# A nanobody against an RNA polymerase sigma factor

Target, RNA polymerase sigma factor: MHEPNAPPTLQEGLPALLPRLRRFARTLARDPADADDLVQLALERAWARAGQWQPERGLEGWVFGILRNAFLDDQRARQRGRQVFAPEEQGEQVGENPDDARDAQMSVQSAMARLPEEQRSAIALVLVEGLSYREAAQALDIPEGTLTSRLARGRVALQALLAEGGYP

Starting nanobody, numbered sequentially: ELQLVESGGGLVQAGGSLTVSCAASGFTLSDYGTHWSRQAPGKERELVATINKNGQTLYADTVKGRFTISRDNAKNTLYLQMNSLKPEDTAMYYCARLRNPDEIYSYWGQGTQVTVSG

In silico complex, binder last:
Amino acid sequence: MHEPNAPPTLQEGLPALLPRLRRFARTLARDPADADDLVQLALERAWARAGQWQPERGLEGWVFGILRNAFLDDQRARQRGRQVFAPEEQGEQVGENPDDARDAQMSVQSAMARLPEEQRSAIALVLVEGLSYREAAQALDIPEGTLTSRLARGRVALQALLAEGGYP
Amino acid sequence: ELQLVESGGGLVQAGGSLTVSCAASGFTLSDYGTHWSRQAPGKERELVATINKNGQTLYADTVKGRFTISRDNAKNTLYLQMNSLKPEDTAMYYCARLRNPDEIYSYWGQGTQVTVSG
């Protein structure tokens, strides 16, 4: 019988979170390799900060918050290292949307990627990962009212982008 | 300068075992968190196993109990021992070093193919 008052240790709780951390990182980062790096960095920070985690705060929201902050730090570092506003990437991208299954998946991911990060994070945490409004607001370190307005704007923007892409 | 070179992949029957290796040069492996990821054809890359600087490990649920990440500091090499292999484990396996926020590029190897038949 589970003890409702005995929270899991960080080591016990993190394995179940890995697929969800990966999914959240993918909504923030374009490159799957960068997403894996973000997950690893979030794990390292969570392990280093284990003493700061409060049991009444859900482990999920706490680690998602760490991951999002790692992403923002990385974006700032990347911005400092770049001179151009357009991607300098000379490597070839896979042909734009050649397959049906990938096209559908890319359409949703592409629409999410076009949202401002604040709206994207709110949608991902609440609508995809299932955090409560309170948990998501704590993870993002914002008031619940701010979370609610980000969700509302993000949902409208996402619906518009998906309709524009000819989604059946 | 900084390099990660995976090796040890190959074809193996379901239920079999295989160890892949990642030789690191240009940096000390134990000073960083490192991990193994994999990517199957047509799927997104997924994190498989991690080991942090302090030796703590974490595994994806899909491989827990079957795979073991380890490192040999004297050889500056990361390992992934894979037991009880399943066709679903077929993928290109990549090792990686945790990137600091100030670094622009990820440090990844080129990968080693593991194919599980049956």

All structures and binding outcomes here are computational predictions, not assay results.

## CDR loops along the target's helices

The first mutant changes binder Tyr32 to Gly and Leu98 to Pro. Tyr32 has no stable contact, while Leu98 in CDR3 rests on target Gln40, Leu41 and Glu44. With these replacements, predicted association deteriorates sharply. No reliable pose emerges, perhaps because proline and glycine disturb the loops' shapes.

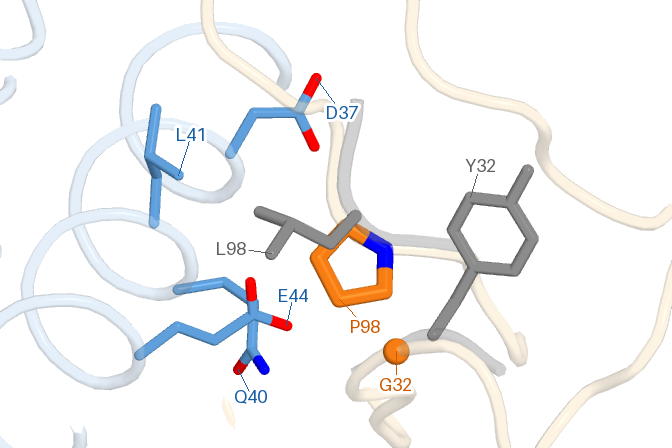
Binder Leu98 to Pro and Tyr32 to Gly near target Gln40, Leu41 and Glu44, with old side chains gray, new ones orange and target residues blue. Throughout, dashed lines are the polar contacts of just the one model drawn; some don't hold up in repeat predictions, and the text doesn't count them.

Again from the start, binder Leu58 goes to Thr and Glu103 to Lys. Leu58 in CDR2 covers a hydrophobic patch of target Leu14, Pro15, Leu18, Leu43 and Trp47; Glu103 has no steady partner. Computationally, this mutant binds far less favorably than the start. Its placement is uncertain, but threonine may be too small and polar for the patch.

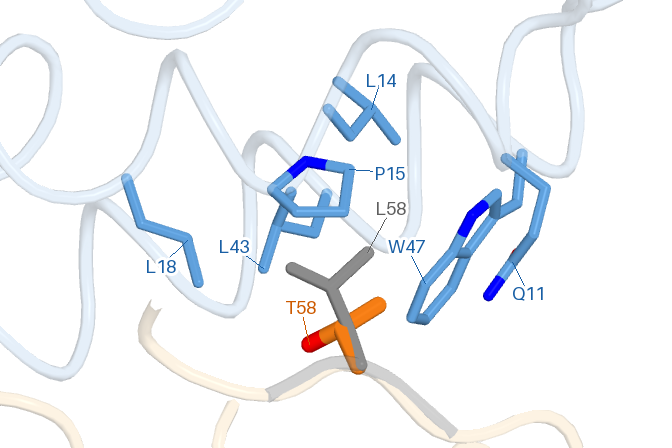
Binder Leu58 to Thr, overlaid on the earlier pose, beside target Leu14, Pro15, Leu18, Leu43 and Trp47.

Next, binder Tyr32, Leu98 and Tyr105 all change to Arg. Only Leu98 has steady contacts beforehand, with target Gln40, Leu41 and Glu44. Relative to the start, predicted association strengthens greatly, making this the best design so far.

Arg98 keeps those contacts and adds a salt bridge to target Glu44, which Arg32 only grazes. Arg105 pairs with target Asp34, despite lying near target Arg78. The pose shifts: binder Asp102 bridges to target Arg45, binder Ile104 meets target Asp34, and binder Ser37 and Arg45 lose their contacts with target Asp36. Matching an acidic surface probably helps, though no single arginine can take the credit.

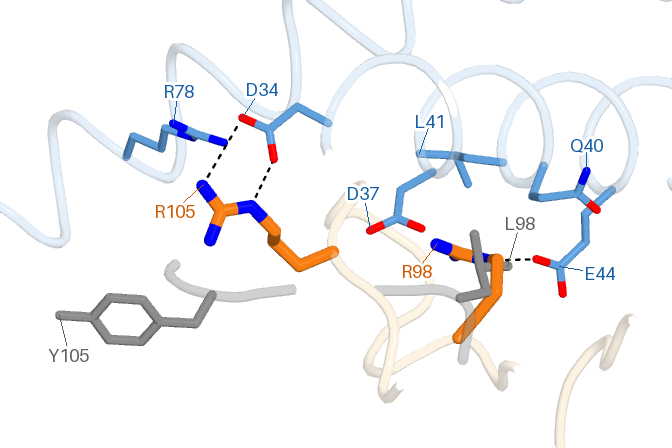
Binder Leu98 to Arg and Tyr105 to Arg with target Asp34, Gln40, Leu41, Glu44 and Arg78.

## The acidic stretch and the hydrophobic patch

With the arginines carried forward, binder Tyr59 goes to Trp and Arg105 to Gln. Tyr59 brushes target Pro15 and Leu18, and Arg105 bridges to target Asp34. With this pair, modelled association deteriorates severely. There is no dependable pose; losing the charge pair is a plausible cause, as is tryptophan's bulk.

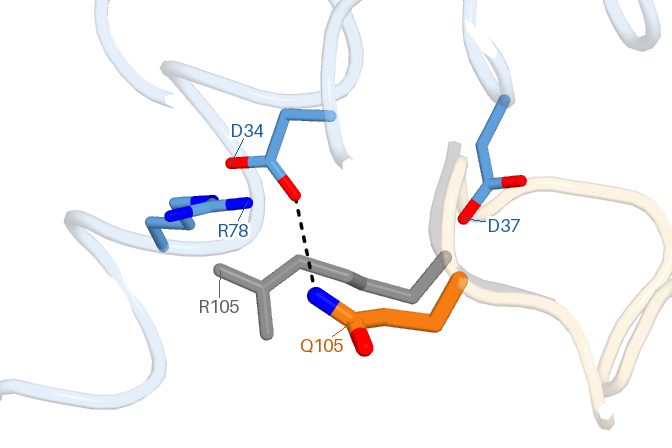
Binder Arg105 to Gln near target Asp34, Asp37 and Arg78.

Another mutant takes binder Leu58 to Tyr, Glu103 to Ile and Ile104 to Val. Leu58 covers the hydrophobic patch, Glu103 skims target Leu41 and Asp74, and Ile104 sits against target Asp34, Asp37, Leu38 and Asp74. Computationally, it binds much less favorably than the best design so far. It cannot be placed reliably. Valine may underfill the Ile104 site, but the effects cannot be separated.

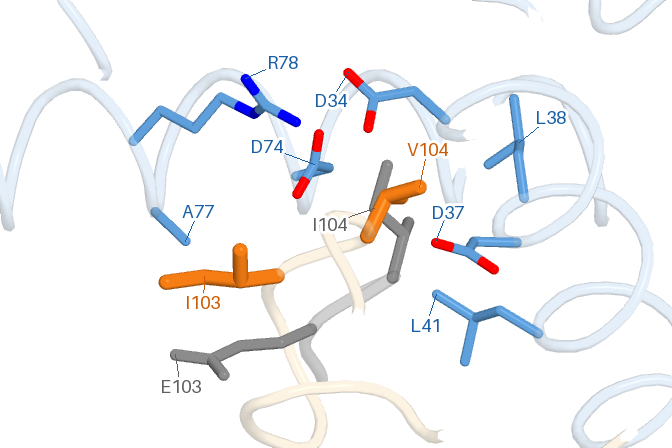
Binder Ile104 to Val and Glu103 to Ile among target Asp34, Asp37, Leu38, Leu41 and Asp74.

In CDR2, binder Asn52 goes to Gly and Leu58 to Phe. Asn52 lightly touches target Trp47, part of the patch under Leu58. Relative to the best design so far, predicted association weakens greatly. Phe58 retains target Leu14 and Leu43 but not Pro15, Leu18 or Trp47, and Gly52 has no stable contact. New hydrogen bonds elsewhere apparently fail to offset a poorer fit or a looser loop.

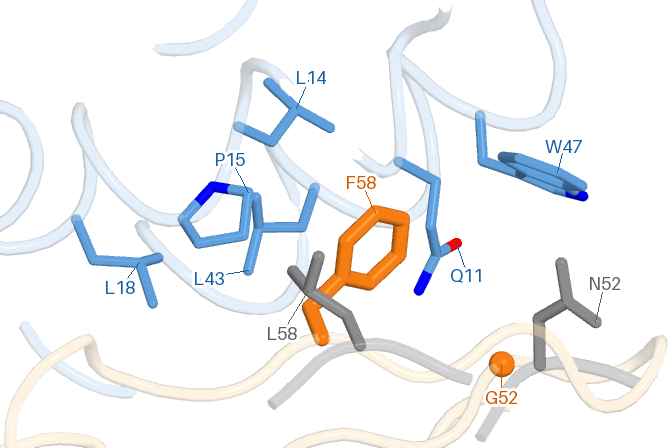
Binder Leu58 to Phe and Asn52 to Gly with target Leu14, Pro15, Leu18, Leu43 and Trp47.

In CDR3, binder Glu103 goes to Asp and Arg105 to Tyr. Glu103 hardly reaches target Leu41 and Asp74, while Arg105 pairs with target Asp34. With these replacements, computed association falls off steeply. No trustworthy pose results. As with glutamine, position 105 loses its positive charge, which suggests that the charge matters.

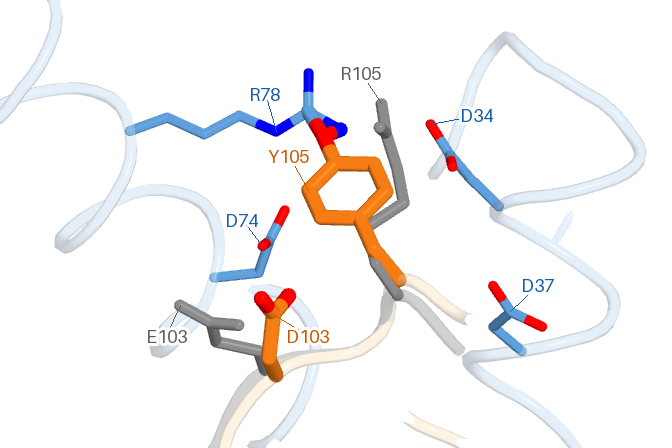
Binder Arg105 to Tyr and Glu103 to Asp near target Asp34, Asp37, Asp74 and Arg78.

The next mutant changes binder Ile104 to Leu and Ser106 to Tyr. Ile104 lies among target Asp34, Asp37, Leu38 and Asp74, and Ser106 hydrogen-bonds to target Asp37 through both backbone and side chain. Computationally, it binds far less favorably than the best design so far. Its pose is unresolved; tyrosine may not fit where serine does, or leucine's branching may suit the site poorly.

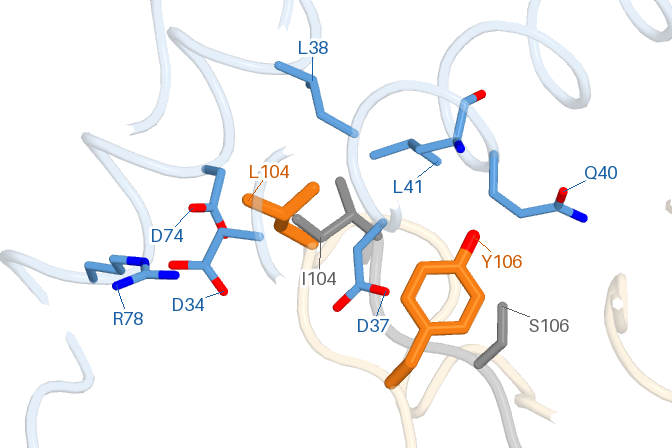
Binder Ile104 to Leu and Ser106 to Tyr with target Asp34, Asp37, Leu38 and Asp74.

## Around target Glu44 and Trp47

Binder Gly33 and Asn54 both change to Asp. Gly33 just reaches target Glu44, and Asn54 has no regular partner. Relative to the best design so far, predicted association strengthens, and both replacements are kept. Asp33 lies against target Glu44 despite their like charges, Asp54 makes no steady contact, and binder Asp61 now meets target Pro15. These contacts do not readily explain the gain.

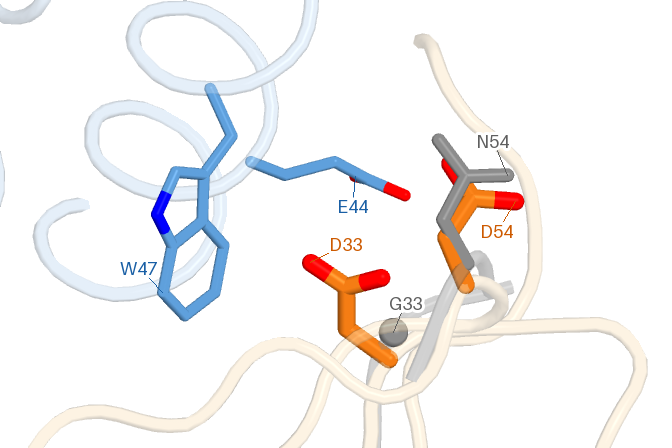
Binder Gly33 to Asp and Asn54 to Asp near target Glu44 and Trp47.

On that background, binder Asn52 goes to Phe and Leu58 to Ile. Asn52 rests on target Trp47, and Leu58 on target Leu14, Pro15, Leu43 and Trp47. With this pair, modelled association improves, and both carry forward.

Phe52 lies against target Glu44 and Trp47, while Ile58 keeps only target Leu43. Binder Asp54 gains a hydrogen bond to target Trp47, as does binder Arg98 to the backbone of target Asp37. Aromatic packing and the added bonds may outweigh reduced coverage of the patch.

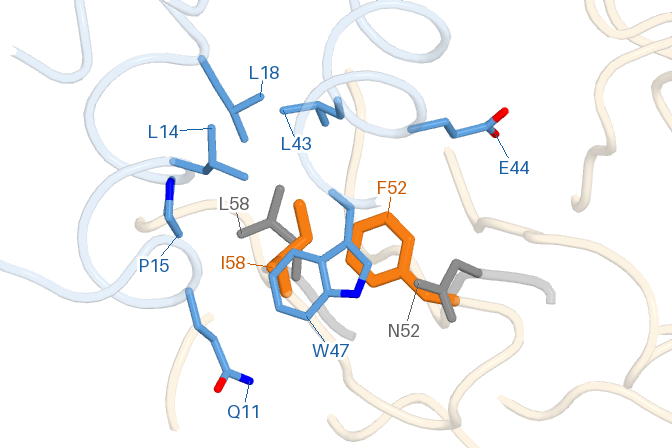
Binder Leu58 to Ile and Asn52 to Phe with target Leu14, Pro15, Leu43, Glu44 and Trp47.

## The middle of the interface and its flanks

Binder His35 now goes to Asn and Ile104 to Gly. His35 hydrogen-bonds to target Gln40, and Ile104 contacts target Asp34, Asp37, Leu38 and Asp74. Computationally, this mutant binds much less favorably than the best design so far. No clear pose is found. Glycine probably leaves a gap, and asparagine may not preserve the hydrogen bond.

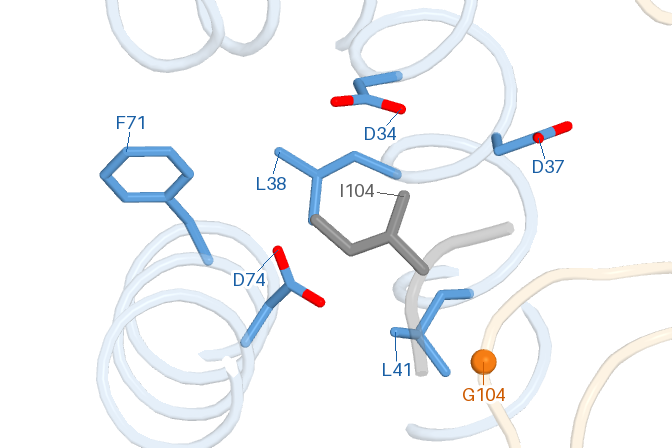
Binder Ile104 to Gly, overlaid on the earlier pose, beside target Asp34, Asp37, Leu38 and Asp74.

Another mutant takes binder Phe52 to Leu and Asp54 to Met. Phe52 touches target Glu44 and Trp47, and Asp54 hydrogen-bonds to that tryptophan. Relative to the best design so far, predicted association weakens. Leu52 keeps only Trp47, Met54 has no stable partner, and binder Thr50 loses its bond to target Gln40. These losses seem to outweigh new bonds from binder His35 and Ser37.

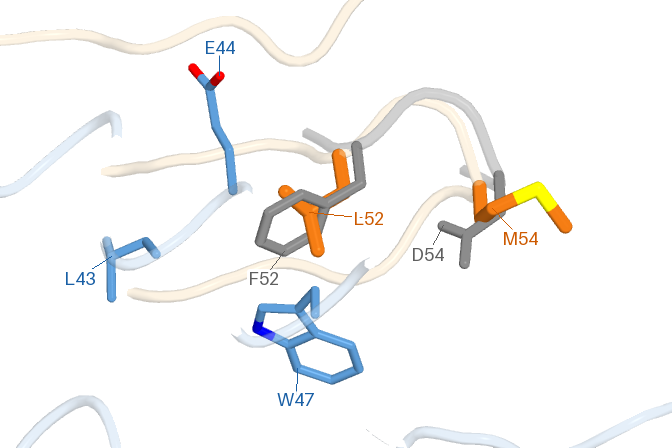
Binder Phe52 to Leu and Asp54 to Met near target Leu43, Glu44 and Trp47.

Binder Phe52 then goes to Asn, Asp54 to Ser and Gln56 to Ser. Each old residue contacts target Trp47. With these replacements, computed association deteriorates sharply. Asn52 still meets Trp47, joined by binder Thr50, but Ser54 loses the hydrogen bond and Ser56 only grazes target Gln11 and Trp47. The smaller side chains probably enclose the indole ring less well.

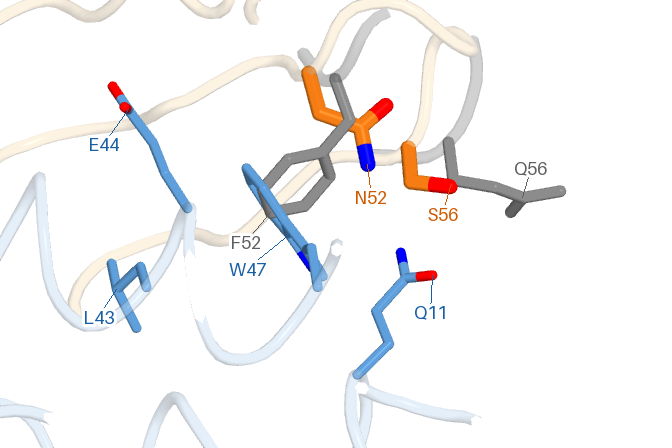
Binder Gln56 to Ser and Phe52 to Asn with target Gln11, Leu43, Glu44 and Trp47.

Nearby, binder Ile58 goes to Tyr and Tyr59 to Val. Ile58 leans on target Leu43, and Tyr59 brushes target Pro15. Computationally, this mutant binds less favorably than the best design so far. Tyr58 spreads over target Leu14, Pro15, Leu18 and Leu43, and Val59 still brushes Pro15, but binder Thr57 loses its backbone hydrogen bond to target Gln11. Wider coverage may come at the cost of displacing the backbone.

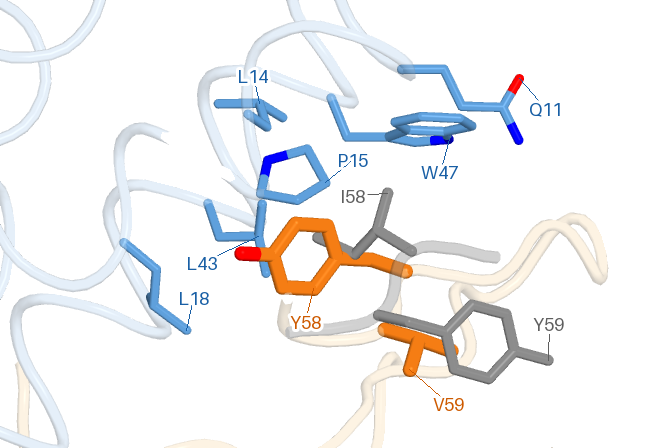
Binder Ile58 to Tyr and Tyr59 to Val with target Gln11, Leu14, Pro15, Leu18 and Leu43.

A further mutant changes binder Phe52 to Arg, Arg98 to Ser and Asp102 to Tyr. Phe52 rests on target Glu44 and Trp47, Arg98 engages target Asp37, Leu41 and Glu44, and Asp102 skims target Arg45 and Asp74. Relative to the best design so far, predicted association weakens greatly. No reliable pose remains, plausibly because both the aromatic packing and the Arg98 salt bridge are removed.

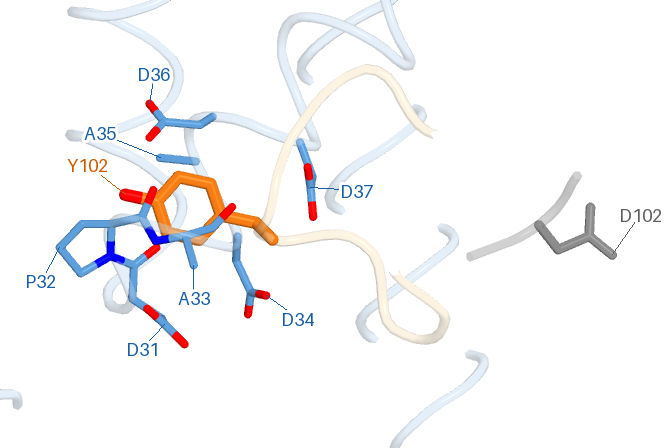
Binder Asp102 to Tyr, overlaid on the earlier pose, with target Asp31, Asp34, Asp36 and Asp37.

## The whole interface

The best design overall: ELQLVESGGGLVQAGGSLTVSCAASGFTLSDRDTHWSRQAPGKERELVATIFKDGQTIYADTVKGRFTISRDNAKNTLYLQMNSLKPEDTAMYYCARRRNPDEIRSYWGQGTQVTVSG

It carries Tyr32 to Arg, Gly33 to Asp, Asn52 to Phe, Asn54 to Asp, Leu58 to Ile, Leu98 to Arg and Tyr105 to Arg. It is predicted to bind far better than the start, with a confidently modelled interface.

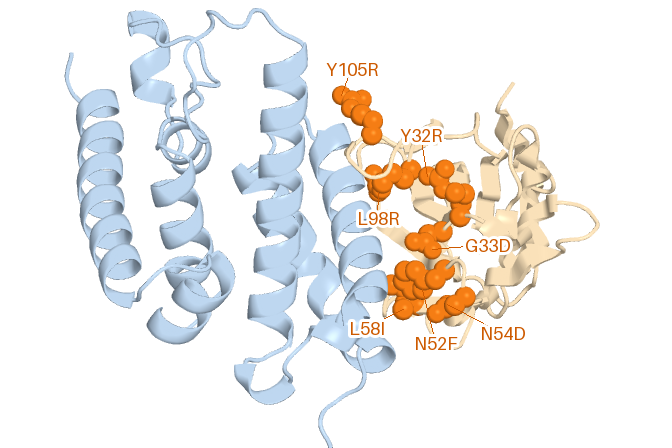
The final complex, with the target pale blue, the binder pale orange and side chains that differ from the start as orange spheres.

Every mutant combines replacements, so individual preferences are inferred. The predictions favor long, positive CDR3 side chains facing the target's acids: binder Arg98 at target Glu44, and binder Arg105 at target Asp31 and Asp34. Alongside these, they favor a branched hydrophobic Ile104 against target Leu38, a small polar Ser106 at target Asp37, and hydrogen bonds from binder His35 and Thr50 to target Gln40.

In CDR2, they favor surrounding target Trp47 with aromatic Phe52, hydrogen-bonding Asp54 and the long side chain of Gln56. Binder position 58 does best with Ile or Leu, with the Thr57 backbone still bonded to target Gln11.

The changes to avoid in the binder, by these predictions, are neutralizing 98 or 105, shrinking or reshaping 104, enlarging 106, trimming the side chains around target Trp47, and placing a polar or aromatic residue at 58.